The site on this DUF7344 domain-containing protein posed a problem of mixed chemistry. Its helices placed hydrophobic side chains among arginines, so a binder had to cover nonpolar surface while accommodating positive charge.

Target sequence: MTNRNVDRGSGVTRANASFEILRDPHRRSVCRYVSRTETPIVTRAELVDYVAERASDAVETDGETDPRVARRRVATQLRHVHLPKLDDFGIVEYDPDRETISVDREALATHLERARGAIADLQDPLSEQ

Starting binder, a 91-residue minibinder: SKEKEFDKILEKIKDVIKELKKLKKSGNSSKKEPQKILKKLEKVADKLIEALNKFDLSDTDSIEDFLSFLDKVVAFFPELRKFFAALLKNQ

Predicted complex (target, then binder):
């Protein structure tokens, strides 16, 4: 993504992008974990355990899904989809070779502020006309 | 608490959405019924924004609360967006 096209009158687009990155419940769970950790670096394994546990609690398995299969699905999604997306947005720094994630709390706060702005835009119809 | 306040706001959003769906089905010709529903929507939207502005997103506990709020809002966000667009069209 280049700065030239996105920056010109695209404040709503940036807010929508931040909201879109946070729309996925697994990405929100990653943000929860990293916002509360006392260390600047966490492992992918820690995140997989946390995210899988939250997903299990939210759905409380219907008894038909093997927990090991559900955890492996979360691990695959984090490795190939969610952590790369969060890294691209600058919310985290993901090192797939070391399997570590480092946190930038100011970047996280910035994206949360932008997502809040996307919700606030629902009440401002003049900004869209 | 912020959590309790948000739950009440979400319930009001659900109520307004139900009222609007009933109005859409009836094919109303009166401008007073849509105006009443629009006023309710504006009040709920104002309360939502006011509550959102109370978050201190530099604080870890407030980040957790905001993310929990997003868990609830995401389910309604596409419907709310269409809802606002329909209200602007009927002005």
């Amino acid at each position: 993504m280049t700065n030239r096209n996105v920056d010109r009158g695209s404040g709503v687009t940036r807010a929508n992008a931040s909201f879109e990155i946070l729309r996925d419940p697994h990405r929100r769970s990653v943000c929860r974990y990293v916002s509360r950790t006392e260390t600047p670096i966490v492992t992918r394994a820690e995140l997989v355990d946390y995210v899988a546990e939250r997903a299990s609690d939210a759905v409380e398995t219907d008894g038909e899904t093997d927990p090991r299969v559900a955890r492996r699905r979360v691990a695959t999604q984090l490795r190939h989809v969610h952590l790369p997306k969060l890294d691209d947005f600058g919310i985290v720094e993901y090192d797939p070779d070391r399997e570590t994630i480092s946190v930038d709390r100011e970047a996280l706060a910035t994206h949360l502020e932008r997502a809040r702005g996307a919700i606030a835009d629902l009440q401002d119809p003049l900004s869209e006309q | 608490s912020k959590e309790k306040e948000f739950d009440k706001i979400l319930e009001k959003i659900k109520d307004v959405i139900k009222e609007l769906k009933k109005l859409k089905k009836s094919g109303n010709s009166s401008k007073k019924e849509p105006q009443k529903i629009l006023k309710k929507l504006e009040k709920v939207a104002d309360k939502l924004i006011e509550a959102l502005n109370k978050f201190d997103l530099s604080d870890t506990d407030s980040i957790e609360d905001f993310l929990s709020f997003l868990d609830k809002v995401v389910a309604f966000f596409p419907e709310l967006r269409k809802f606002f667009a329909a209200l602007l069209k009927n002005q």

All structures were modelled, and the effect of each substitution was inferred from the predicted interface rather than measured. Each variant was made from the parent, the best design so far, and compared with it. All substitutions were in the binder.

## Variant 1

V74->W was predicted to be harmless. In helix 3, valine had packed against target R23, and tryptophan reached target F19 as well. There was room for a large ring, but the extra contact brought no evident gain, and the parent was kept.

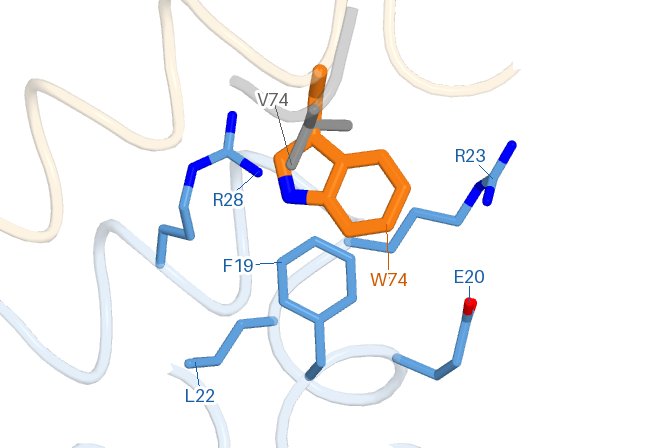
V74->W near target F19 and R23, with the old side chain gray, the new one orange and target residues blue. Throughout, dashed lines are the polar contacts of just the one model drawn; only those that persist from model to model count as bonds in the text.

## Variant 2

R81->I was predicted to bind more weakly. The helix 4 arginine had rested on target L122, whereas the variant could not be placed reliably on the target. A branched hydrophobe may have suited this position less well than a long, flexible, charged side chain.

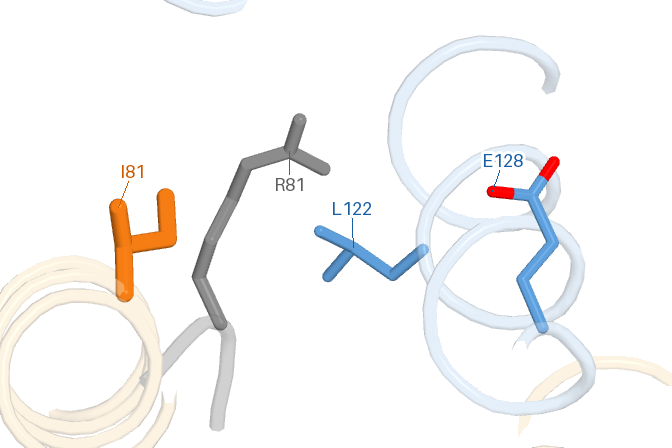
R81->I with target L122 and E128.

## Variant 3

The predicted effect of L57->R was negative. Leucine, in the loop between helices 2 and 3, had packed against target L112, E113 and R116. Arginine formed salt bridges with target E106 and E113 and touched A109, but left L112 and R116. The ion pairs apparently did not compensate for leucine's fit.

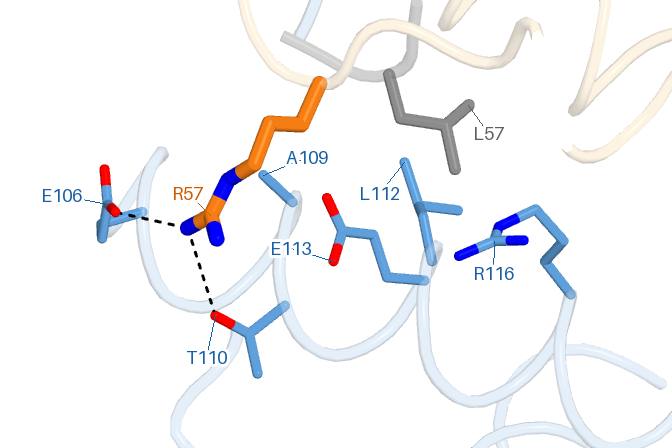
L57->R among target E106, A109, L112, E113 and R116.

## Variant 4

N53->Y scored above the parent and was carried forward. Asparagine in helix 2 had only grazed target R116, while tyrosine lay against both R116 and A120. The longer reach plausibly helped, although helix 3 contacts also shifted, including the loss of binder E64's salt bridge to target R32.

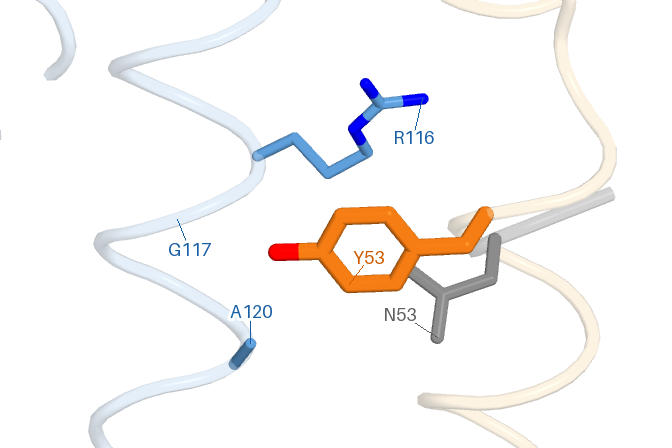
N53->Y beside target R116, G117 and A120.

## Variant 5

Together, L52->M/L57->V/F84->H were predicted to be harmful. Methionine in helix 2 kept leucine's packing on target R116 and I119. The shorter loop valine lost target R116 and picked up A109, and histidine in helix 4 touched target P125 instead of L122. Poorer nonpolar coverage was a possible cause, but no substitution could be singled out.

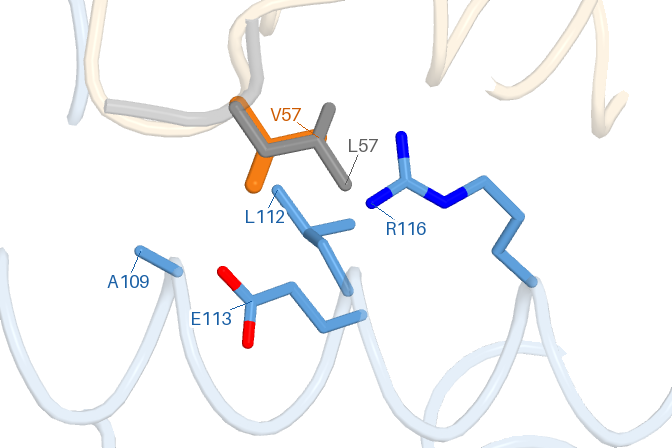
L57->V with target A109, L112, E113 and R116.

## Variant 6

S68->N scored level with the parent and was not adopted. The helix 3 serine had scarcely reached target R32, and asparagine made a hydrogen bond to it. Such a bond may gain little when it merely replaces one to water.

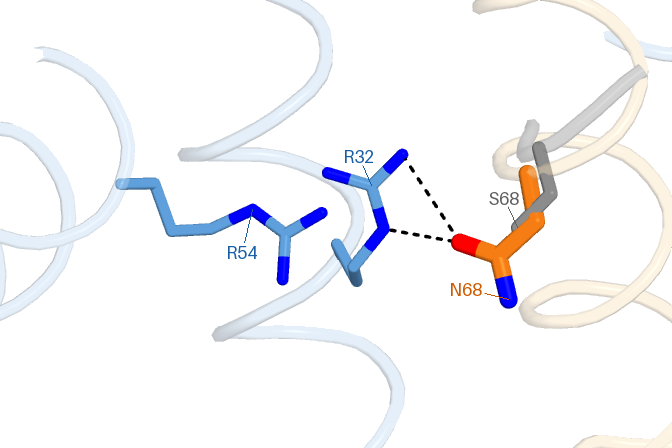
S68->N near target R32 and R54.

## Variant 7

D71->A was predicted to bind more tightly and became the parent. The helix 3 aspartate had formed salt bridges with target R28 and R32, whereas alanine only brushed R28. The contacts alone did not explain the gain. Stripping water from the carboxylate may have cost more than its ion pairs returned, and alanine also favors a helix.

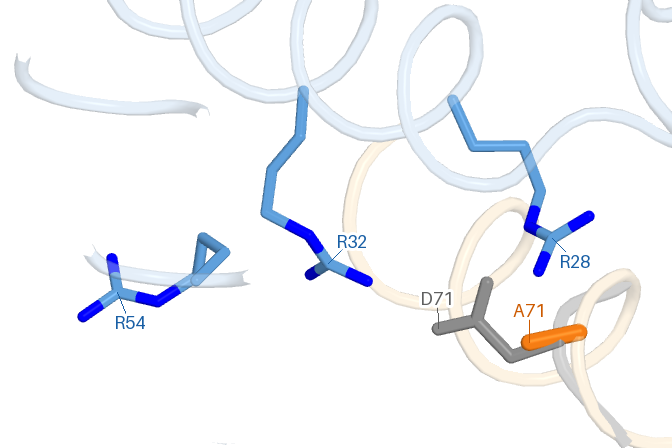
D71->A facing target R28, R32 and R54.

## Variant 8

Y53->F/E64->K/R81->K scored far below the parent. Previously, Y53 had packed on target R116 and A120, E64 had lain against target R36, and R81 had been at the edge of target L122. The variant had no dependable binding mode. Reversing the charge at helix 3 position 64, near the target's arginines, was a plausible but untested cause.

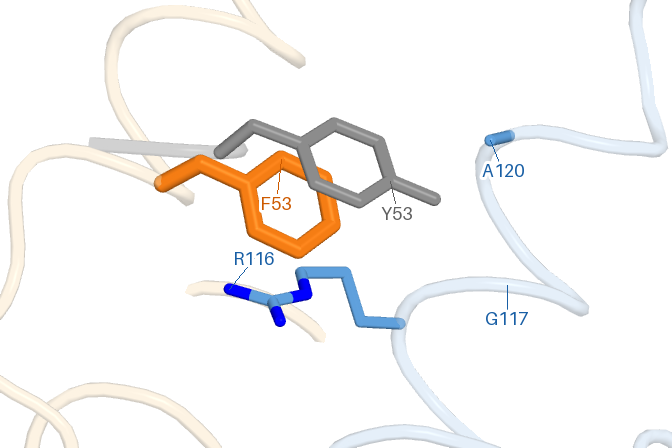
Y53->F near target R116 and A120, with the variant laid onto the parent's pose.

## Variant 9

The predicted effect of F55->L/E64->D/V73->I was positive, and all three were carried forward. Loop residue 55 kept its backbone hydrogen bond to target R116. In helix 3, aspartate exchanged glutamate's packing on target R36 for a salt bridge with R32, while isoleucine lost valine's contacts with target F19 and I119.

Elsewhere, binder A45 and D46 engaged target Q123, and binder T60 hydrogen-bonded to the backbone of target S35. The binder may have settled slightly differently, but the credit could not be divided among the substitutions.

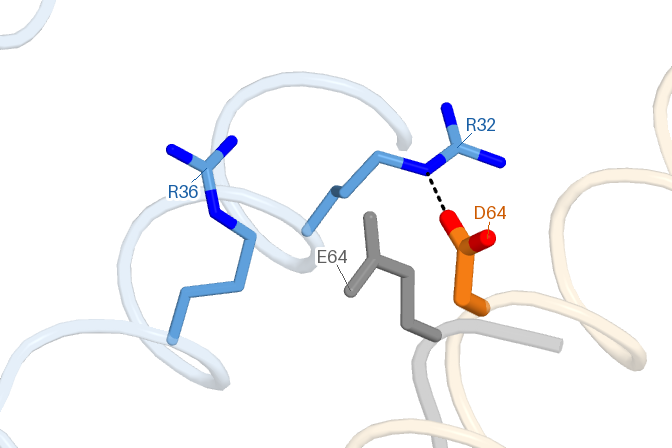
E64->D beside target R32 and R36.

## Variant 10

Y53->E left predicted binding about the same, so tyrosine stayed. The ring had packed on target R116, while glutamate only skimmed R116 and A120 and formed no salt bridge. In this parent, an aromatic residue here appeared dispensable.

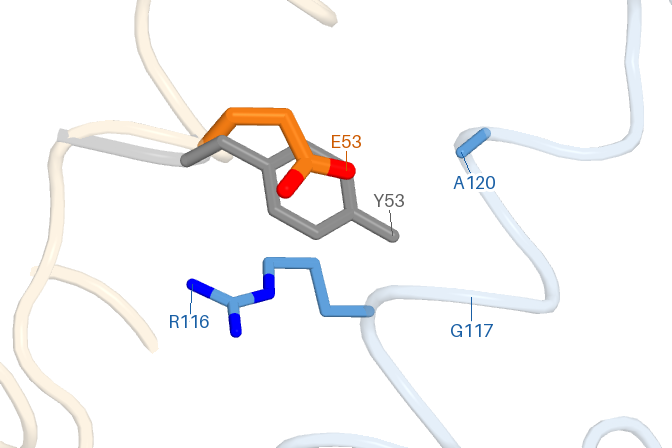
Y53->E near target R116 and A120.

## Variant 11

L57->F/V74->I/Q91->L was predicted to bind far more weakly. Phenylalanine touched the same target residues as leucine, isoleucine added target F19 to valine's contact with R23, and the terminal residue stayed clear of the interface. Binder Y53 lost its packing on target R116. The ring may have crowded the loop, but these contacts did not account for so large a drop.

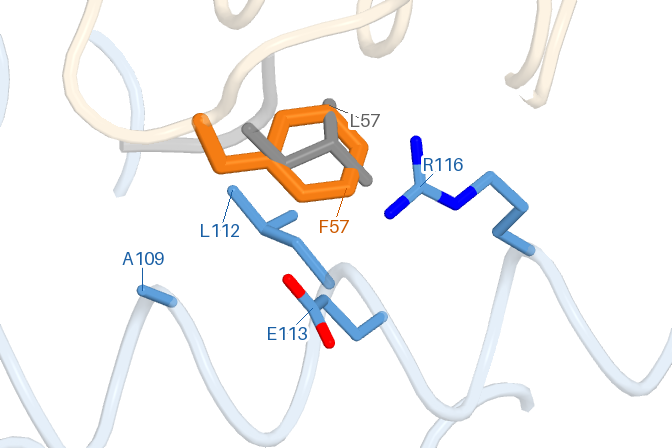
L57->F among target L112, E113 and R116.

## Variant 12

On its own, L57->I was predicted to be very harmful. Isoleucine still packed against target L112, E113 and R116, although binder F77 lost contact with target I119. Since the two side chains are isomers, the result pointed to shape: branching next to the backbone may have disturbed the loop's fit.

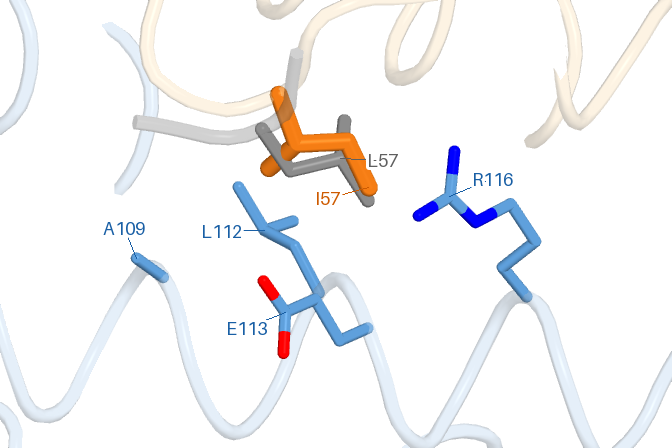
L57->I with target L112, E113 and R116.

## Variant 13

F69->N had a strongly negative predicted effect. The helix 3 phenylalanine had made only marginal contact with target I119, yet with asparagine no reliable complex emerged. The ring may have supported the binder's own core, a role that a small polar side chain would fill poorly.

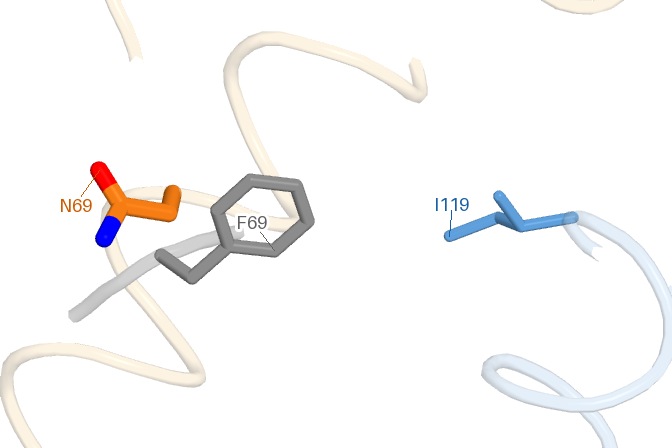
F69->N near target I119.

## Variant 14

R81->K alone was predicted to be harmless, though it was not kept. Arginine had hydrogen-bonded to target N16 and packed on L122, while lysine made no lasting contact. Those interactions therefore seemed optional, and the earlier trouble with isoleucine more likely reflected its shape or lack of charge. Lysine also became a less likely cause of the drop in variant 8.

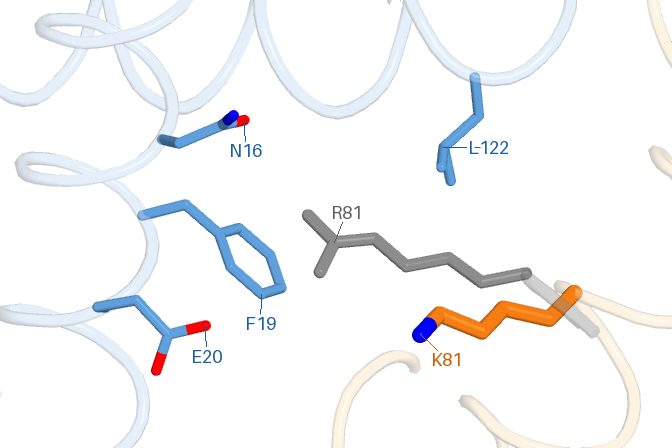
R81->K near target N16, F19 and L122.

## Variant 15

L80->V scored below the parent. Leucine in helix 4 had packed on target L122, which valine no longer consistently reached, and binder D46 lost its hydrogen bond to target Q123. The shorter side chain probably left this hydrophobic patch less well covered.

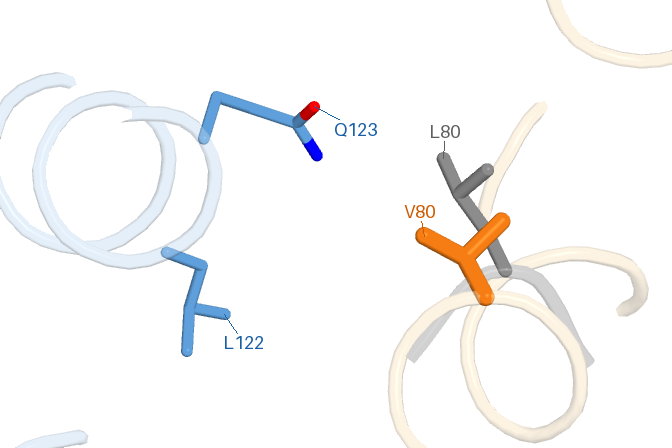
L80->V beside target L122 and Q123.

## Variant 16

The predicted effect of Y53->K/E79->Q/L88->K was neutral, and the parent was retained. K53 only grazed target R116, and residue 79 remained off the interface. Near the end of helix 4, K88 traded leucine's packing on target P125 and L126 for contact with Q123 and a hydrogen bond to the L122 backbone. These edge positions seemed tolerant, although opposing effects could have cancelled.

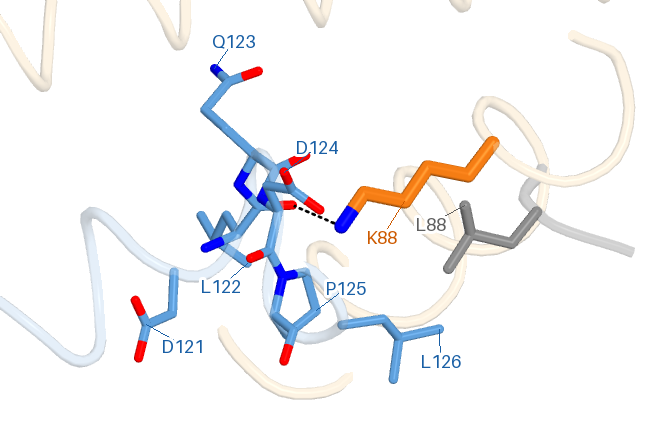
L88->K with target L122, Q123, P125 and L126.

## What the predictions favored

The best design was variant 9, carrying N53->Y/F55->L/E64->D/D71->A/V73->I. It scored far above the starting binder, and its interface was predicted with confidence.

Final binder: SKEKEFDKILEKIKDVIKELKKLKKSGNSSKKEPQKILKKLEKVADKLIEALYKLDLSDTDSIDDFLSFLAKIVAFFPELRKFFAALLKNQ

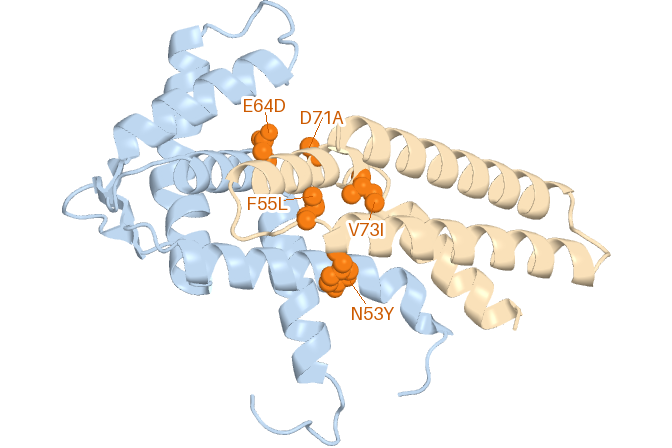
The final complex, with the target pale blue, the binder pale orange and side chains that differ from the start as orange spheres.

The modelled interface rested on nonpolar packing. Binder L52, L57, I63 and F66 covered the target surface around L112, R116 and I119. Binder L67 and L70 spanned target F19, L22, R28 and C31, while binder F77, L80 and F84 gathered around target L122. Most of these were never varied alone, so their importance was inferred from the structure.

The predictions favored leucine at binder position 57, where every variant with a replacement did worse, leucine over valine at 80, and phenylalanine at 69 despite its slight target contact. Position 81 suited a long basic side chain. Tyrosine improved on asparagine at 53, but that position later tolerated charged residues, and 68 and 74 also had some latitude.

Near target R28 and R32, the predictions favored selective charge pairing: alanine at binder position 71, with an acid kept at 64. They argued against exchanging well-fitted hydrophobic residues for shorter, differently branched or polar ones, and against assuming that an added salt bridge or hydrogen bond would tighten binding.